Student: The target is FAD synthetase from the unclassified Parcubacteria group, possibly just one domain of it.

Target sequence: MISRPPNKVTVQRQPYQTHVVAAGVFDGLHDGHRYYLRAAKRLGDVLTVIVARGQTVQVIKNKTPRYSEKQRRAAVARFPDVDYAVLGNRLSAARPEHRFALLLQLKPDVICLGYDQPVKTPALRRFLNTHGLRTTRIVRARKAPIDKKP

Starting binder: MDKEALRELKEELLEQHKSAVEKGEDPEKYEDEIFEKFSVFLKEQGVSYELAERYANALENIFDFIDDPEEQLEKMEELLDEMLQ

The predicted pose of the binder on its target:
């Protein structure tokens, strides 16, 4: 079967394919994550998942994940619905705009946010518009139903 | 770009990487520290967004695609030498 690239990949898709980007920490995979990623895949043809770096979690959430960023990316890459799993950009206080560079490289048609992600949609929309991604849709996934976890 | 400042950065980053590897430090930590120093340098030089992003992504790729620290060091040196051109 096709091996998953380690931490960074060239995402390959045809112009007619809908490219979806999802993001998260994914620290110890569970059925809620599977539900989220499956929902994201249904929005398009190719799903790329951005896995947060340990630094990002520590800086933004003041927590250290149980698993390394490399382990978390590799685990996400094994999901059947995931076509590519990559680490997010490093945060830099000196160059804060670098955090979004991966979105500009991936050029998603759809960004699927997790139900509880703290991303402010108007701010993300403004960033996308400023950088030539005006047609990118932003969708927020629903929380997984508890009684129907597979 | 200030070539003398870049030569000083090159020596600092390569030595920091080599030292961190010899001490068995966590790659996530020393890679993040080196990346921030590199990013500060790019900001101080005032290069265009596109050029700065090209160099920042090149360093990030070295850390993300290469597991062997000796190979990482070689590629870091190549990148910094290219910038000195």
């Amino acid at each position: 079967m096709i091996s998953r690239p380690p931490n960074k990949v060239t995402v390959q898709r045809q112009p007619y394919q809908t490219h979806v980007v999802a993001a998260g920490v994914f620290d110890g995979l569970h059925d809620g994550h599977r539900y989220y990623l499956r929902a994201a895949k249904r929005l398009g043809d190719v799903l790329t998942v951005i896995v947060a770096r340990g630094q990002t979690v520590q800086v933004i959430k003041n927590k250290t994940p149980r698993y390394s960023e490399k382990q978390r990316r590799a685990a996400v890459a094994r999901f059947p619905d995931v076509d590519y799993a990559v680490l997010g950009n490093r945060l830099s206080a000196a160059r804060p705009e670098h955090r979004f560079a991966l979105l500009l490289q991936l050029k998603p048609d759809v960004i699927c946010l997790g139900y509880d992600q703290p991303v402010k949609t108007p701010a993300l929309r403004r960033f996308l518009n400023t950088h030539g991604l005006r047609t990118t849709r932003i969708v927020r996934a629903r929380k997984a139903p508890i009684d129907k976890k597979p | 770009m200030d070539k003398e400042a870049l030569r000083e950065l090159k020596e600092e980053l390569l030595e920091q990487h080599k030292s961190a590897v010899e001490k068995g430090e966590d790659p996530e930590k020393y890679e993040d520290e080196i990346f921030e120093k590199f990013s500060v340098f790019l900001k101080e030089q005032g290069v265009s967004y596109e050029l700065a992003e090209r160099y920042a992504n090149a360093l990030e790729n070295i850390f993300d695609f290469i597991d062997d620290p000796e190979e990482q060091l070689e590629k870091m040196e190549e990148l910094l030498d290219e910038m000195l051109q």

Every structure and binding outcome here comes from computation, and none from measurement.

What does E60T do to the binder in the first step?

Tutor: It is predicted to diminish binding sharply. Binder E60, on helix 3, forms salt bridges with the target's R53 and R90, and hydrogen bonds with its N89, H98 and R90 backbone. With threonine, the complex has no reliable modelled arrangement. The short, branched side chain probably cannot reach those partners. The starting design remains the reference for comparison.

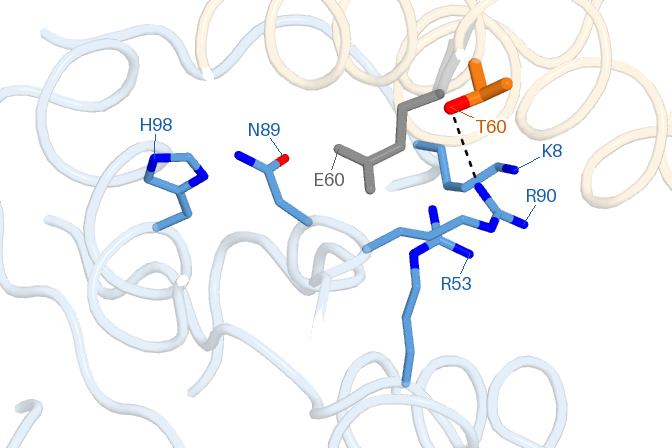
E60T beside target K8, R53, N89, R90 and H98, with the old side chain gray, the new one orange and target residues blue. These views use one predicted model apiece and draw its polar contacts as dashes; the text follows the consensus of the predictions, so the two can differ.

Student: What about E60Q?

Tutor: This mutation is predicted to boost binding and becomes the reference. Glutamine gives up both salt bridges but still rests against the two target arginines and keeps the hydrogen bonds to N89, H98 and the R90 backbone. Its amide has glutamate's reach and can donate as well as accept hydrogen bonds, which may matter more here than charge. Binder E36 and F63 also gain hydrogen bonds, while N57 loses one.

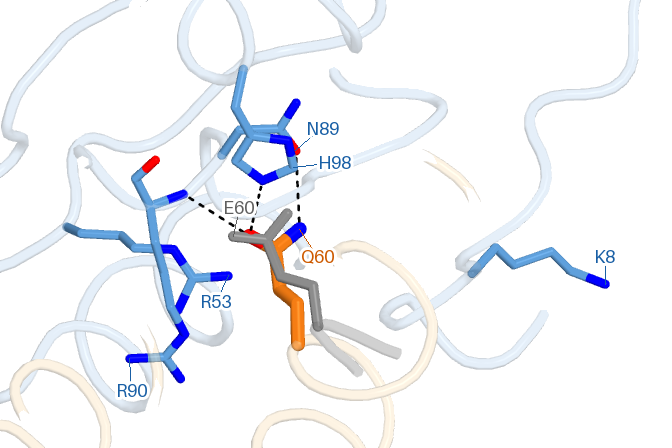
E60Q with target K8, R53, N89, R90 and H98.

Student: How does S48P/E70D fare?

Tutor: The pair is predicted to boost binding, so both mutations join the reference. Binder position 48 lies in a loop and 70 in helix 4, and neither makes lasting contact with the target before or after. Proline might stiffen the loop, but the contacts don't explain the gain, and neither mutation can be credited alone.

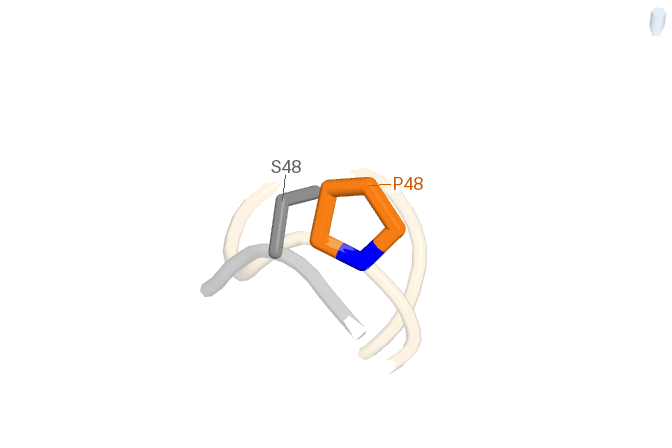
S48P, with no target residue near enough to draw.

Student: And A52G, in the binder's helix 3?

Tutor: It is predicted to diminish binding greatly, so alanine stays. Either residue only grazes target R95, yet binder E36 and K43 lose their hydrogen bonds to the target backbone at A93 and A94. Glycine tends to destabilize helices, and losing the methyl group may loosen the support for neighbouring helix 2.

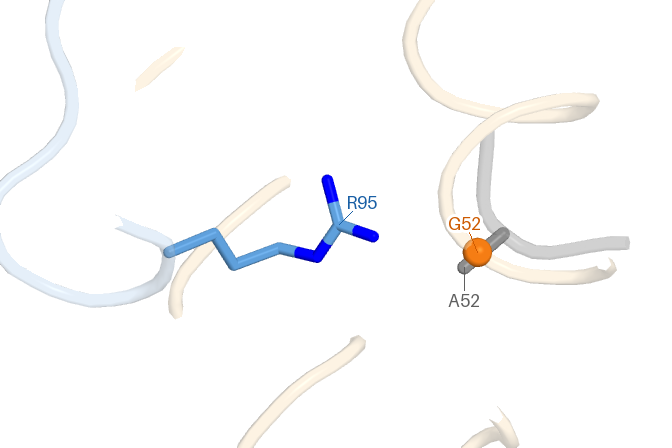
A52G next to target R95.

Student: What happens with D32E/N61D?

Tutor: Predicted binding is essentially unchanged, and the reference stands. Binder D61 gains contact with target P5 and a salt bridge with K8, where N61 had no steady partner. On helix 2, E32 still touches target Q55 but lacks the salt bridge D32 made with R90. Binder E28 and K43 also lose hydrogen bonds, so gains and losses may cancel.

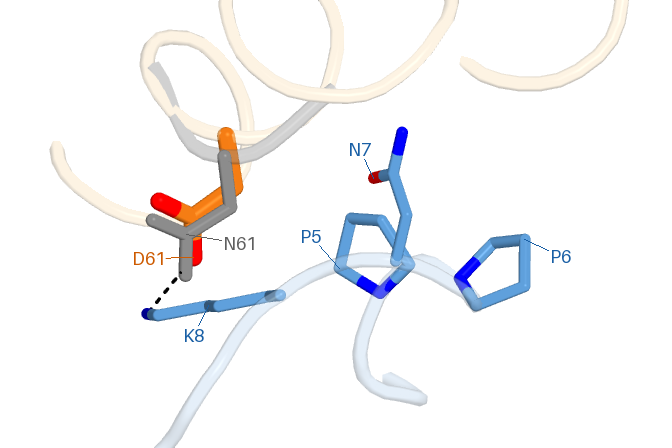
N61D with target P5, P6, N7 and K8.

Student: What does E36L do, on helix 2?

Tutor: The mutation is predicted to diminish binding strongly and is dropped. Binder E36 hydrogen-bonds to target S92 and to the backbone of A93 and A94. Leucine can make none of these bonds and merely brushes A93. The binder shifts, with its F35 and S39 leaving target H98 and R95 for S92. The carboxylate apparently holds the binder in register with this target loop.

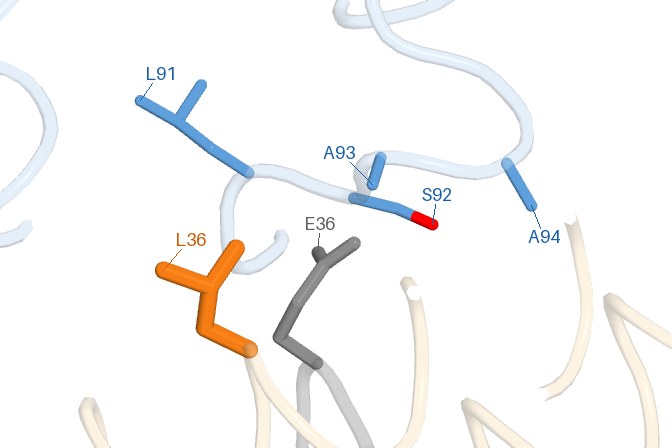
E36L beside target L91, S92, A93 and A94.

Student: And F63W, on helix 3?

Tutor: Tryptophan is predicted to boost binding and enters the reference. Like phenylalanine, it lies against target R90 while its backbone hydrogen-bonds to target K70. The larger ring may offer a better surface for the arginine's flat, charged end. That is an inference, since it gains no new partner, and binder Q60 loses contact with target R53 while D64 loses a salt bridge with R90.

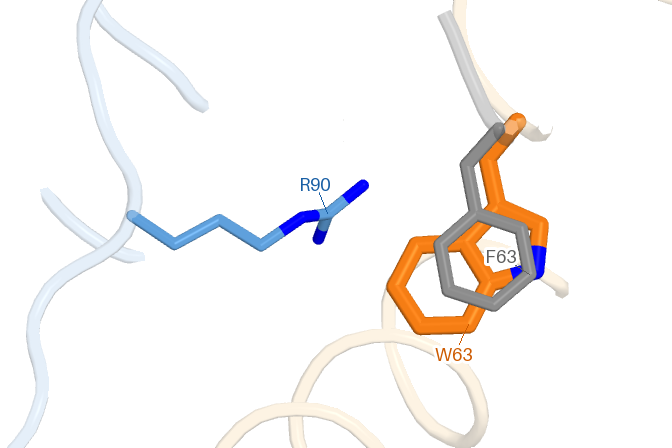
F63W next to target R90.

Student: What comes of E31R/E53M?

Tutor: Together they are predicted to diminish binding heavily, and neither is kept. On binder helix 2, E31 had a salt bridge with target R90, whereas R31 puts a positive charge beside it. On helix 3, E53 had a salt bridge with target R95 and a hydrogen bond with H98, whereas M53 only touches A101. Binder E28 picks up a salt bridge with R90, evidently too little compensation. Either mutation could be responsible.

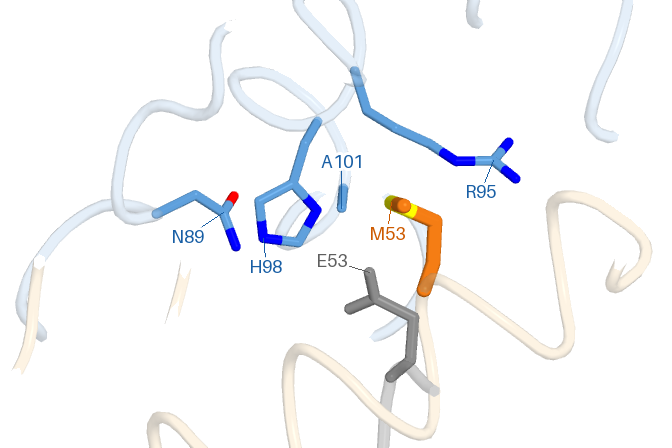
E53M with target N89, R95, H98 and A101.

Student: How about L42Y/K43E, both on helix 2?

Tutor: This pair is also predicted to diminish binding greatly, leaving the reference as it is. Binder L42 rested against target R95, but the bulkier tyrosine finds no steady contact. E43 gains a salt bridge with R95 while giving up the hydrogen bond from K43 to the target's A94 backbone. Further off, binder E28 loses hold of target E69. The new charge pair does not rescue the combination.

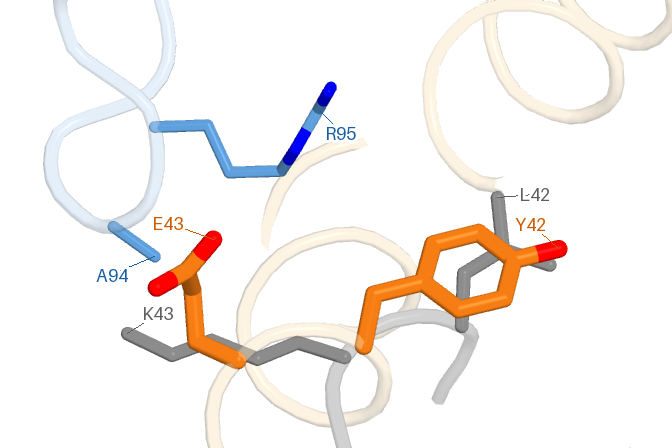
L42Y and K43E beside target A94 and R95.

Student: And E53L by itself?

Tutor: It is predicted to diminish binding severely, so glutamate stays. Leucine loses the salt bridge to target R95 and the hydrogen bond to H98, with nothing in their place. Binder S39 and L42 also lose contact with R95. This suggests that E53 holds the arginine where helix 2 can meet it, a job neither leucine nor methionine can do.

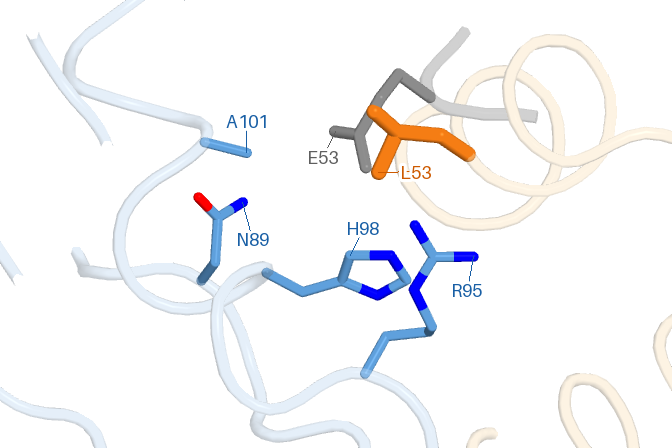
E53L with target N89, R95, H98 and A101.

Student: What does W63Y give?

Tutor: Tyrosine is predicted to diminish binding, and tryptophan is retained. The backbone hydrogen bond to target K70 survives, but the ring no longer lies against R90. Binder D64 regains its salt bridge with R90, while Q60 loses its hydrogen bond to target N89. An aromatic ring alone seems insufficient to match tryptophan's fit.

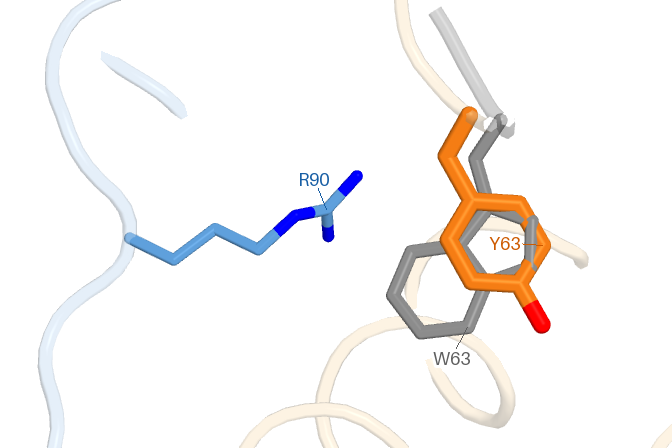
W63Y next to target R90.

Student: What about V40D, on helix 2?

Tutor: It is predicted to diminish binding substantially and is set aside. Binder V40 makes a small nonpolar contact with target A94, which aspartate hardly reaches. Binder F65 gains contact with target V9, but that does not make up for it. A charge facing alanine's methyl group is probably a poor match, and aspartate is also unfavorable within helices.

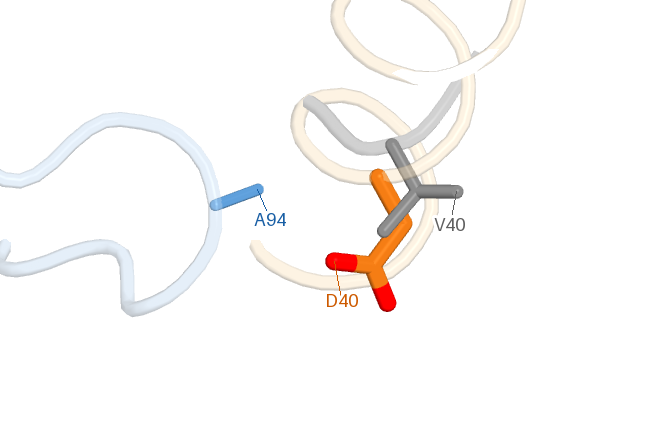
V40D beside target A94.

Student: And E36Y/K43L?

Tutor: The two are predicted to diminish binding sharply, so the reference holds. Binder Y36 touches target A93 and L43 only skims it, and the hydrogen bonds that E36 and K43 made to the target's S92–A94 stretch are gone. The binder shifts, and its F35 again leaves target H98. This resembles E36L, though the share due to K43L is unknown.

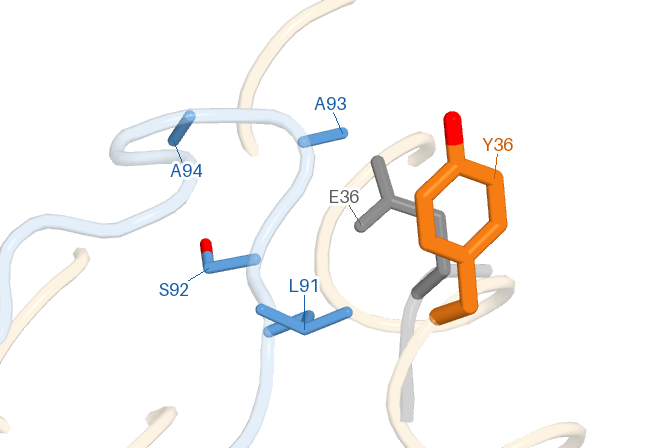
E36Y with target L91, S92, A93 and A94.

Student: What does E71K do, in helix 4?

Tutor: It leaves predicted binding about level and is not carried forward. Neither side chain at binder position 71 makes steady contact with the target, which probably explains why reversing the charge matters so little.

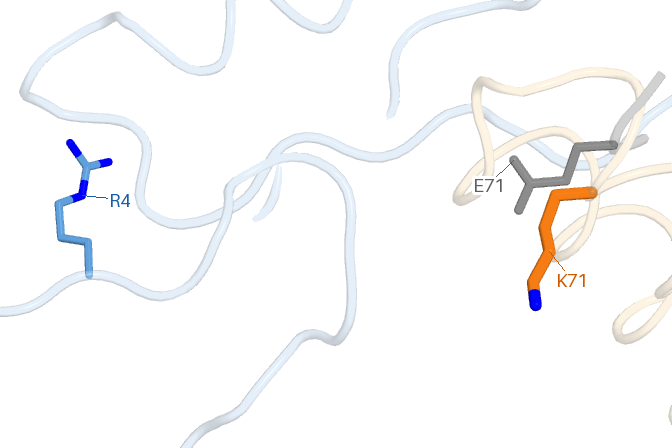
E71K with target R4.

Student: How does Q60H turn out?

Tutor: Histidine is predicted to diminish binding drastically, and glutamine stays. Binder Q60 hydrogen-bonds to target N89, H98 and the R90 backbone, whereas the variant has no trustworthy placement on the target. Histidine can form hydrogen bonds too, but its rigid ring presumably cannot present them in the same positions.

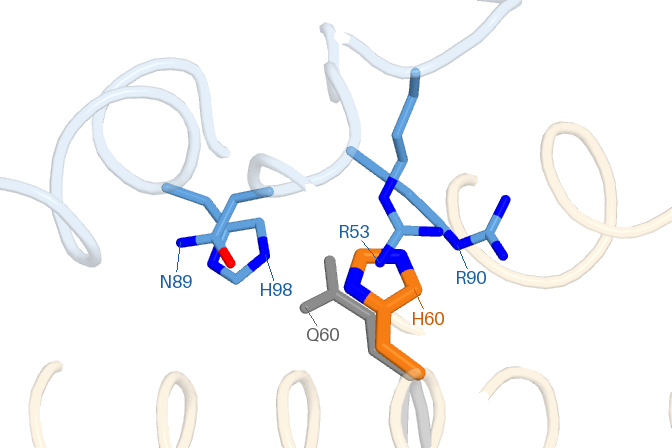
Q60H, laid onto the reference pose, with target R53, N89, R90 and H98.

Student: And F35Y, on helix 2?

Tutor: This mutation is predicted to diminish binding by a wide margin and is not kept. Both rings lie against target R90 and H98, and tyrosine even adds a hydrogen bond to H98. However, binder E28 loses its contact and backbone hydrogen bond with target E69. Accommodating the hydroxyl may nudge helix 2 out of place, though the local contacts alone don't explain so large a loss.

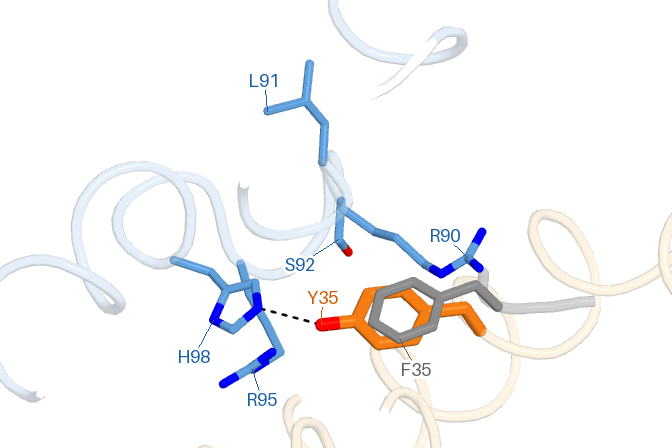
F35Y with target R90, L91, S92, R95 and H98.

Student: What about Q60K?

Tutor: Lysine is predicted to diminish binding severely, so the reference is unchanged. Glutamine's hydrogen-bond network gives way to a complex that cannot be modelled with confidence. Lysine would bring a positive charge close to target R53 and R90, and it cannot accept hydrogen bonds. Taken with threonine and histidine, this suggests the site needs the length and forked polar tip that glutamine and glutamate share.

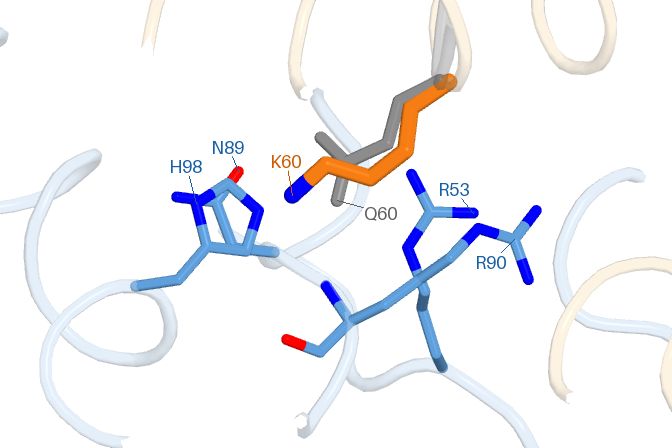
Q60K, laid onto the reference pose, with target R53, N89, R90 and H98.

Student: And W63L/K75A?

Tutor: The combination is predicted to diminish binding and is not adopted. Binder L63 still touches target R90 but loses the backbone hydrogen bond to target K70, while D64 regains its salt bridge with R90. Binder position 75, in helix 4, has no steady target contact either way. Losing the broad ring is a plausible cause, although an indirect effect of K75A cannot be excluded.

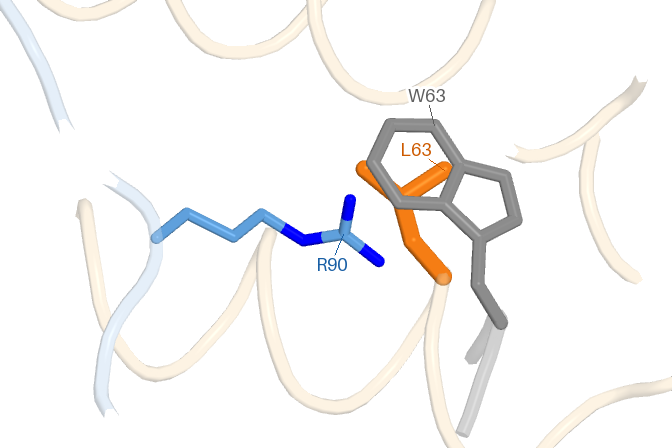
W63L next to target R90.

Student: Which design comes out best overall?

Tutor: The one carrying S48P/E60Q/W63 in place of F63, together with E70D, or in full, S48P/E60Q/F63W/E70D. It is predicted to bind far better than the start, and its interface is modelled with confidence.

Final binder: MDKEALRELKEELLEQHKSAVEKGEDPEKYEDEIFEKFSVFLKEQGVPYELAERYANALQNIWDFIDDPDEQLEKMEELLDEMLQ

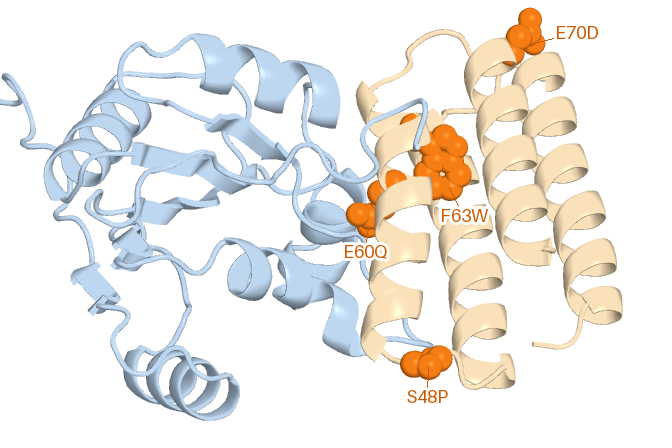
The whole final complex, with the target pale blue, the binder pale orange and side chains that differ from the start as orange spheres.

Student: So what does this target want from a binder?

Tutor: The predictions favor a binder whose helices 2 and 3 closely fit the target's stretch from N89 to H98. At binder position 60 they favor glutamine, bonding to N89, H98 and the R90 backbone, with glutamate second. Around target R90 they favor tryptophan at 63 and phenylalanine at 35, with acidic E31 and D32 supplying salt bridges.

They also favor glutamate at binder position 36 for target S92–A94, glutamate at 53 for target R95 and H98, nonpolar valine at 40 against target A94, and alanine at 52. Binder L42 and K43 look worth keeping, though they were only changed in pairs, and the same caveat applies to the benefit of P48 and D70.

The predictions argue against threonine, histidine or lysine at 60, hydrophobic replacements at 36 or 53, tyrosine at 35, aspartate at 40 and glycine at 52. They favor preserving this fitted network over adding a salt bridge or hydrogen bond at the expense of existing contacts.